Researcher: A protein surface that mixes aromatic rings with polar and charged side chains poses a double problem: a binder must cover the greasy parts while replacing the hydrogen bonds that polar groups lose when water leaves. Here the target is a polyhydroxyalkanoic acid system protein from Vibrionaceae, possibly a single domain of it, and the binder is a nanobody.

The target sequence is: MTILIERHHDRAHDDITMLSEKIAGQLEQEYGLTWSWHDDKMHIKHSAAKGFLHAEEGKITIQLQLMGFAAAFFATTIESHITEQLDKHLLAS

The starting nanobody is: QVQLQESGGGLVQPGGSLRLSCAASGFTLRDAAMSWVRQAPGEGREWVSFIRPGSDETYYADSVKGRFTIARDNVKNTLYLLMDSLKSDDTAVYYCAKYDINSRNYVKTYWGQGTQVTVSS

Backbone model:
Amino acid sequence: MTILIERHHDRAHDDITMLSEKIAGQLEQEYGLTWSWHDDKMHIKHSAAKGFLHAEEGKITIQLQLMGFAAAFFATTIESHITEQLDKHLLAS
Amino acid sequence: QVQLQESGGGLVQPGGSLRLSCAASGFTLRDAAMSWVRQAPGEGREWVSFIRPGSDETYYADSVKGRFTIARDNVKNTLYLLMDSLKSDDTAVYYCAKYDINSRNYVKTYWGQGTQVTVSS
Repeated sequence: MTILIERHHDRAHDDITMLSEKIAGQLEQEYGLTWSWHDDKMHIKHSAAKGFLHAEEGKITIQLQLMGFAAAFFATTIESHITEQLDKHLLAS
Repeated sequence: QVQLQESGGGLVQPGGSLRLSCAASGFTLRDAAMSWVRQAPGEGREWVSFIRPGSDETYYADSVKGRFTIARDNVKNTLYLLMDSLKSDDTAVYYCAKYDINSRNYVKTYWGQGTQVTVSS
């Protein structure tokens, strides 16, 4: 199952980078998803999930491919978590 | 409040067996989404097994299928991981986890302190 979330924003590069690291850290804390950056993308890797967070000027994209029981149980909660965090922080300005 | 305490880890030979226990308090185990998660040194956490709330539907990572069994004892409020045919790759700290999942908006995960399993070759 693939989660794809995109949002447009007017945030400065430092602000969107901080939000990206916050979301990745929350996914690591709650689901054990590890991450590392490559250019403007954070690559997320786990035995049951892979994908990226792409922080661009004017747009942030999160794509996760969930496999195994992660897709069966966590897909909706992970998607809701990411959506809530993006909307909470991007709507504030 | 919610507390999880793992036990049953130890040193075991390859091919051996262990039963891990996760004593739960502050909630009814029967109604909770629970998992076992392991972390080897220098690695990220790996989901090992999962059990759905309110049912006996269980899930396993490919690396442990056919060797590990997740089970719960609702009378003792205790979650188990029965591990057979252990390999050196199973060496890790094993955590149980409880997931508080509201209808749409948030997952809060509670972790135990972990129990060490060492499979010596």

Modeller: All structures and outcomes here are computed rather than measured, with a model's score judging each interface. Residues are numbered sequentially along each chain, without an antibody numbering scheme. Each trial is compared with the baseline, the best design so far.

Researcher: The first trial changes the binder's Ile101 to Leu, in CDR3, the third binding loop. What happens?

Modeller: The variant is inferior by the score. Leucine keeps the size and hydrophobicity but moves the branch point. Neither this design nor the start can be placed reliably on the target, so no contact explains the loss.

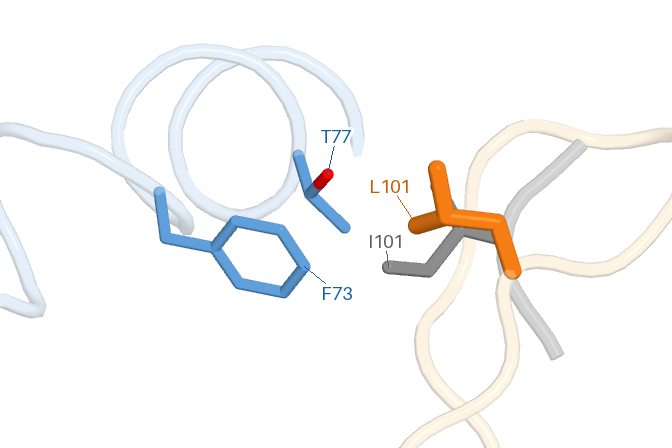
Ile101 to Leu, with the old side chain gray, the new one orange, and target residues Phe73 and Thr77 blue. Each close-up shows one of several predicted models, with close polar atoms joined by dashes; the text follows the consensus of the predictions, so the two can differ.

Researcher: And Ile101 to Asn?

Modeller: The modelled interface deteriorates. A polar amide replaces the hydrocarbon, and the placement stays uncertain. Since leucine also loses, isoleucine's shape may matter as well as its hydrophobicity.

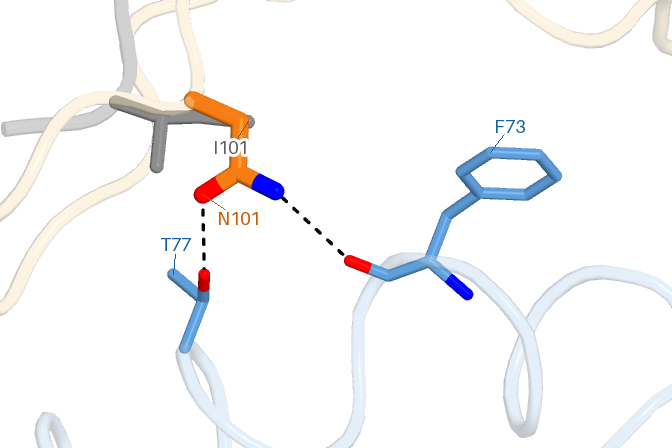
Ile101 to Asn, with target residues Phe73 and Thr77.

Researcher: What about Tyr106 to Lys, further along CDR3?

Modeller: The score is essentially unchanged. Exchanging an aromatic ring for a flexible, positively charged chain leaves the binding geometry unresolved, and tyrosine stays.

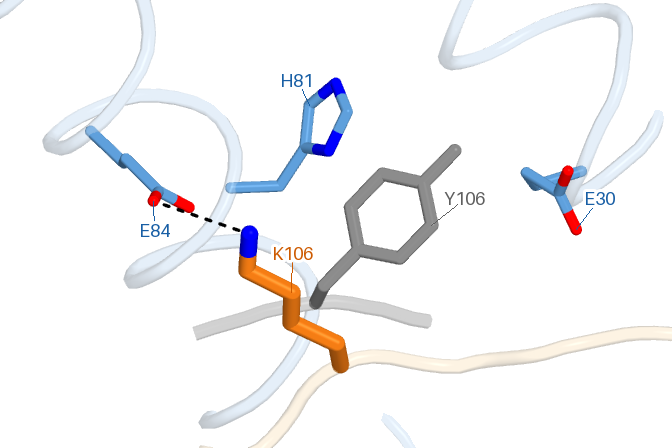
Tyr106 to Lys, with target residues Glu30, His81 and Glu84.

Researcher: How do Tyr99 to Asp and Ile101 to Pro fare together in that loop?

Modeller: The pair is inferior by the score. Aspartate puts a negative charge where a ring was, and proline restricts the backbone. Either could be responsible, and there is no dependable structure to consult.

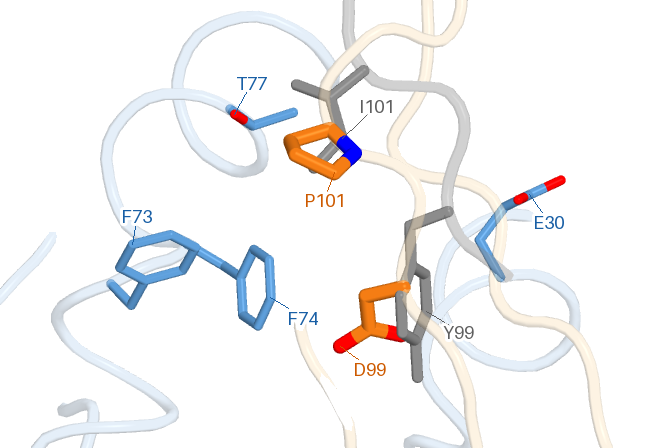
Tyr99 to Asp and Ile101 to Pro, with target residues Glu30, Phe73, Phe74 and Thr77.

Researcher: In the binder's CDR2, what does Phe50 to Tyr do?

Modeller: It makes the modelled interface deteriorate. The only addition is a hydroxyl, which can be costly to bury without a partner, but the complex is too uncertain to show whether that applies.

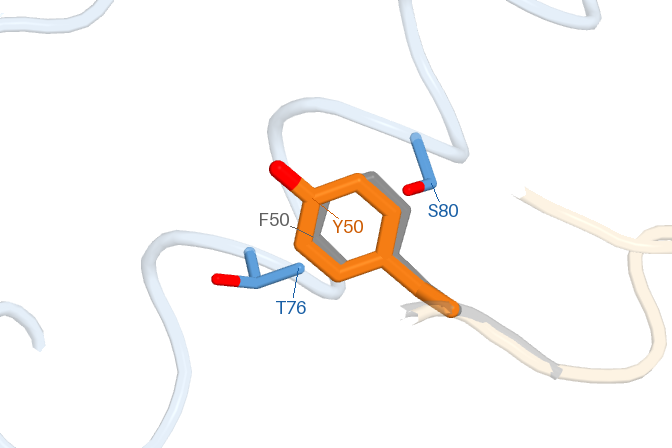
Phe50 to Tyr, with the old binder laid onto the new pose and target residues Thr76 and Ser80 drawn.

Researcher: And Phe50 to Glu?

Modeller: That too is inferior by the score, again without a trustworthy placement. Both substitutions add polarity, which suggests that position 50 prefers a nonpolar side chain.

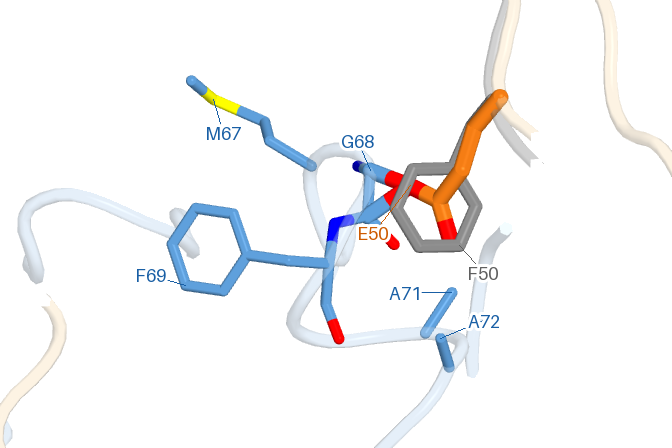
Phe50 to Glu, with the old binder laid onto the new pose and target residues Met67, Gly68, Phe69, Ala71 and Ala72 drawn.

Researcher: Suppose Ala33 to Ile, in CDR1, accompanies Ile101 to Leu.

Modeller: The modelled interface deteriorates, so the start remains the baseline. The extra bulk at position 33 fails to rescue a leucine that already loses alone. No contacts can be assigned with confidence.

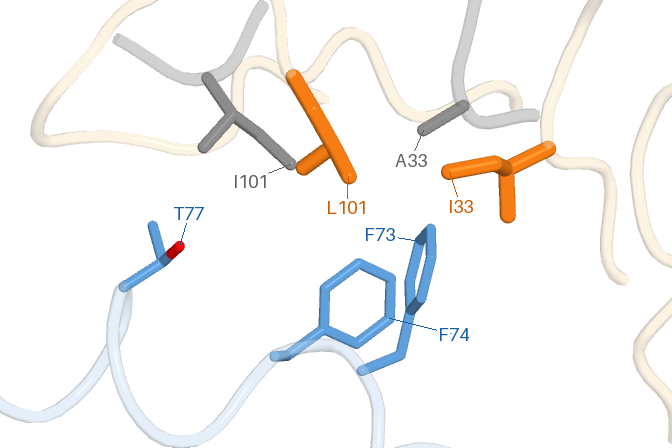
Ala33 to Ile and Ile101 to Leu, with target residues Phe73, Phe74 and Thr77.

Researcher: What comes of Tyr106 to Arg?

Modeller: The modelled interface improves greatly, and this becomes the baseline. Where the tyrosine design has no reliable placement, Arg106 lies against the target's His81 and Glu84, forming a hydrogen bond to the histidine and a salt bridge with the glutamate. Lysine brings no such gain, so charge alone seems insufficient. Arginine's flat guanidinium group donates hydrogen bonds in several directions, which probably lets it engage both residues, about one helical turn apart.

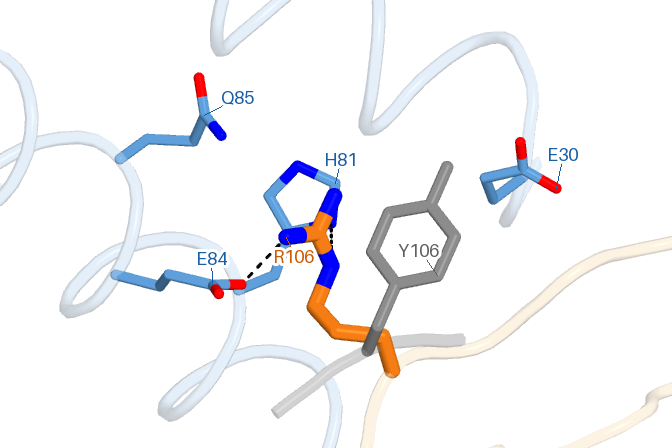
Tyr106 to Arg, with target residues Glu30, His81, Glu84 and Gln85.

Researcher: From that baseline, what about Arg106 to Gly?

Modeller: Glycine is far inferior by the score. It has no side chain to reach the target's His81 and Glu84, and the nanobody's placement becomes uncertain again. Added loop flexibility may contribute. Arginine stays.

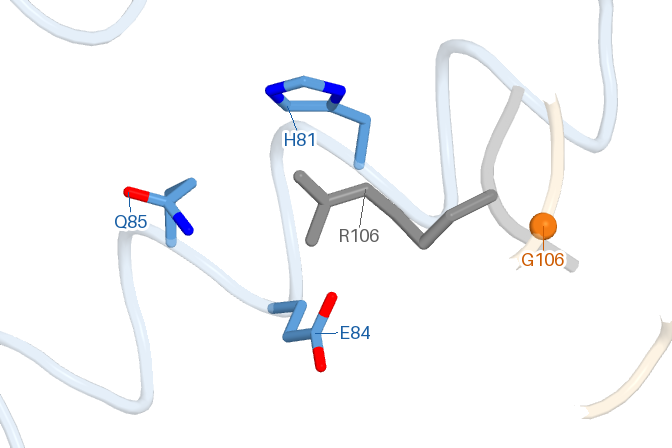
Arg106 to Gly, laid onto the earlier design's pose, with target residues His81, Glu84 and Gln85.

Researcher: How does Phe50 to Leu compare?

Modeller: It is superior by the score and is carried forward. Both side chains rest against the target's Phe69, Phe73 and Phe74, so the contacts alone don't explain the gain. Leucine may fit among those rings more easily while staying nonpolar. That agrees with the tyrosine and glutamate results, although those come from an earlier baseline.

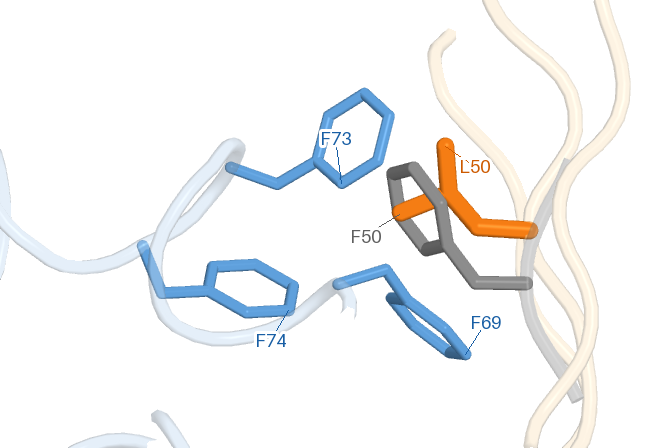
Phe50 to Leu, with target residues Phe69, Phe73 and Phe74.

Researcher: Back in CDR3, what does Lys108 to Arg do?

Modeller: The modelled interface holds level, so lysine stays. Either residue only grazes the target's Glu30, and the substitution preserves both the positive charge and a long, flexible chain.

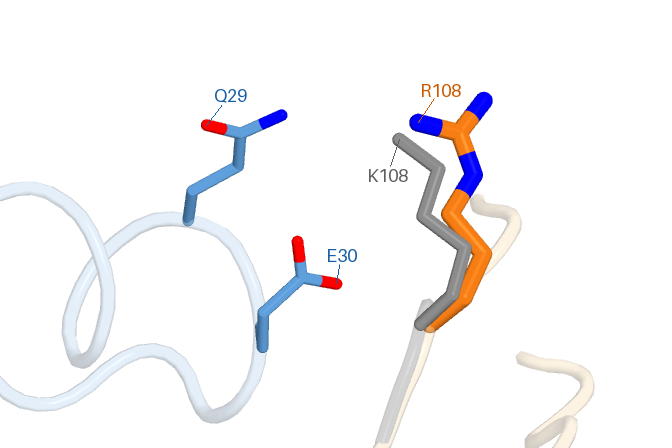
Lys108 to Arg, with target residues Gln29 and Glu30.

Researcher: And next door, Val107 to Ile?

Modeller: The modelled interface deteriorates sharply. Valine nestles against the target's Tyr31 and Thr77, whereas the isoleucine variant cannot be positioned reliably. Isoleucine is just one carbon larger, so the likely inference is that this space has little room to spare.

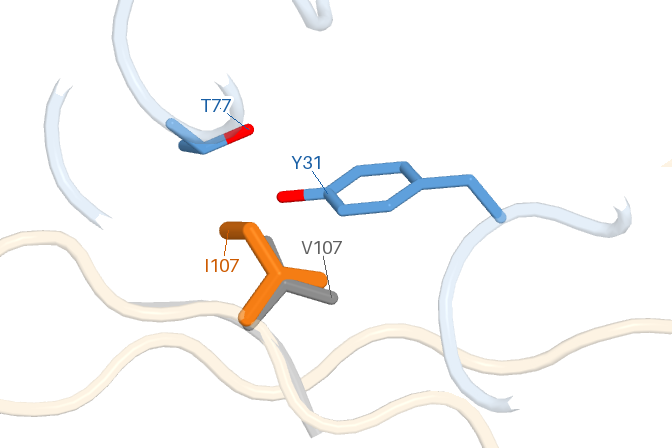
Val107 to Ile, laid onto the earlier design's pose, with target residues Tyr31 and Thr77.

Researcher: What happens with Ala32 to Ser in CDR1 plus Arg52 to Pro in CDR2?

Modeller: The modelled interface improves, and both enter the baseline. Position 32 has no consistent target contact before or after, while proline takes over arginine's packing against the target's Phe73. Elsewhere, the binder's Asn105 gains a hydrogen bond to the target's Ser80. A compact, uncharged ring may suit the aromatic surface, but neither substitution is tested alone, so neither can take the credit.

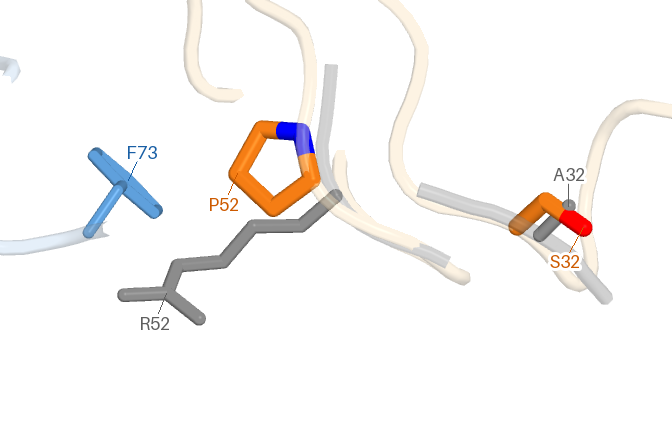
Ala32 to Ser and Arg52 to Pro, with target residue Phe73.

Researcher: What about Pro52 to Leu together with Tyr59 to Leu, both in CDR2?

Modeller: By the score, that combination is inferior. Position 52 still meets the target's Phe73. However, the binder's Tyr59 touches both Phe69 and Phe73, whereas Leu59 reaches only Phe69, and the binder's Leu50 loses contact with the target's Phe74. Poorer coverage of the aromatic patch is a plausible cause, though the two substitutions' effects cannot be separated.

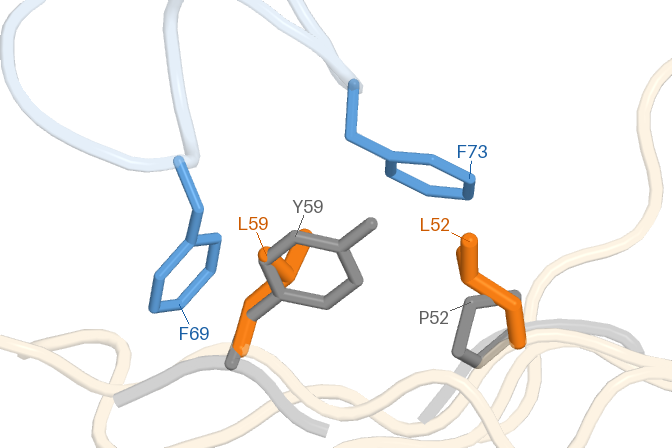
Pro52 to Leu and Tyr59 to Leu, with target residues Phe69 and Phe73.

Researcher: How does Lys108 to His turn out?

Modeller: It is far inferior by the score. In this baseline lysine brushes the target's Gln29 and Glu30, and histidine still brushes Glu30, so little changes locally. Further off, the binder's Asn105 loses its hydrogen bonds to the target's Ser80 and to both the side chain and backbone of Thr76. Since arginine is tolerated earlier, a long, positive side chain here may help hold CDR3 in position, which the shorter, mostly neutral histidine may fail to do.

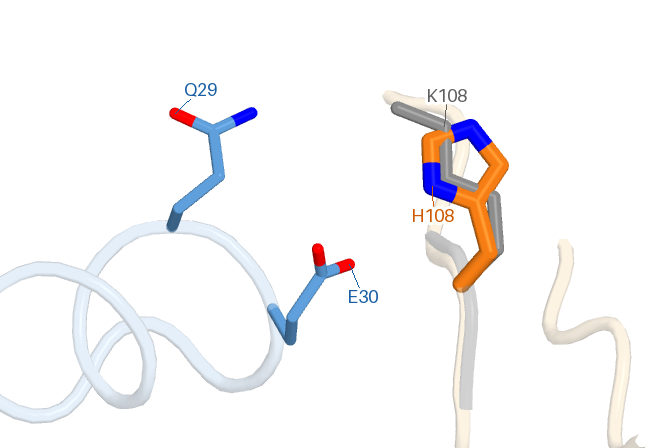
Lys108 to His, with target residues Gln29 and Glu30.

Researcher: And Arg106 to Ser?

Modeller: The modelled interface deteriorates severely. Arginine's links to the target's His81 and Glu84 give way to a complex with no dependable geometry. Serine can form hydrogen bonds, but it is uncharged and presumably too short to span those partners.

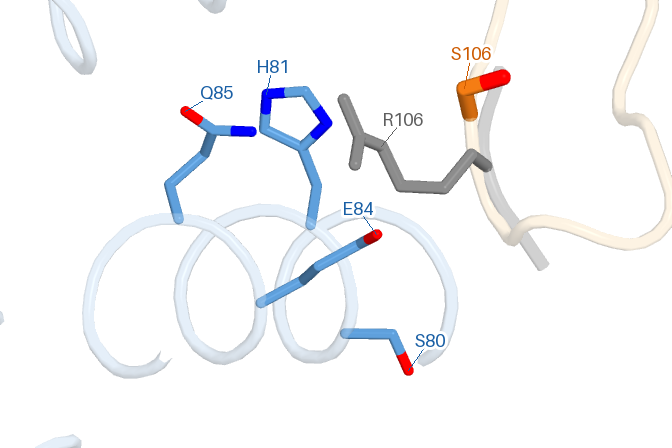
Arg106 to Ser, with target residues Ser80, His81, Glu84 and Gln85.

Researcher: Which design is best overall?

Modeller: The one carrying Ala32 to Ser, Phe50 to Leu, Arg52 to Pro and Tyr106 to Arg. It is far superior to the start by the score, and its interface is predicted with moderate confidence.

Its sequence is: QVQLQESGGGLVQPGGSLRLSCAASGFTLRDSAMSWVRQAPGEGREWVSLIPPGSDETYYADSVKGRFTIARDNVKNTLYLLMDSLKSDDTAVYYCAKYDINSRNRVKTYWGQGTQVTVSS

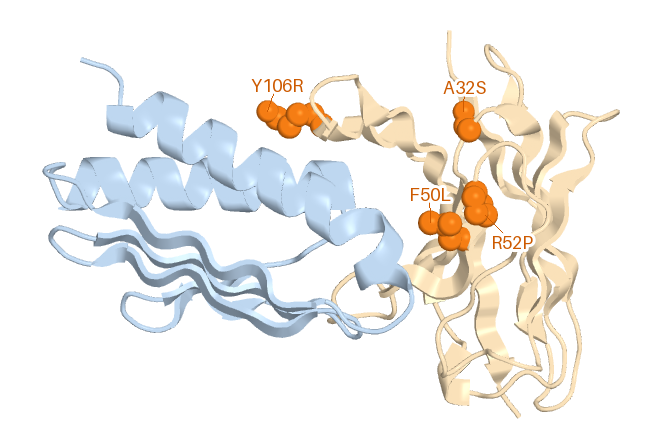
The whole final complex, with the target pale blue, the binder pale orange, and side chains that differ from the start as orange spheres.

Researcher: So what does this target want from a binder?

Modeller: The predictions favor polar contacts from CDR3 along a target helix. Most clearly, they favor arginine at binder position 106, facing His81 and Glu84, over tyrosine, lysine, glycine or serine. The binder's Arg104 adds a salt bridge to Glu84, and its Asn105 hydrogen-bonds to Thr76 and Ser80, though neither position is varied. Nearby, the binder's Ile101 and Val107 meet Thr77, with the valine also against Tyr31.

Over the target's Phe69, Phe73 and Phe74, the predictions favor nonpolar and aromatic cover, supplied by the binder's Leu50, Pro52, Tyr59, Tyr99 and framework Trp47. Hydrogen bonds involving backbone atoms also link the binder's Arg45, Thr109 and Trp111 to the target's His46, Glu30 and Gln29, respectively.

They disfavor added polarity at binder position 50, leucine or asparagine at 101, paired leucines at 52 and 59, and even the small enlargement to isoleucine at 107. At 108 they favor lysine or arginine over histidine, even though that side chain hardly reaches the target.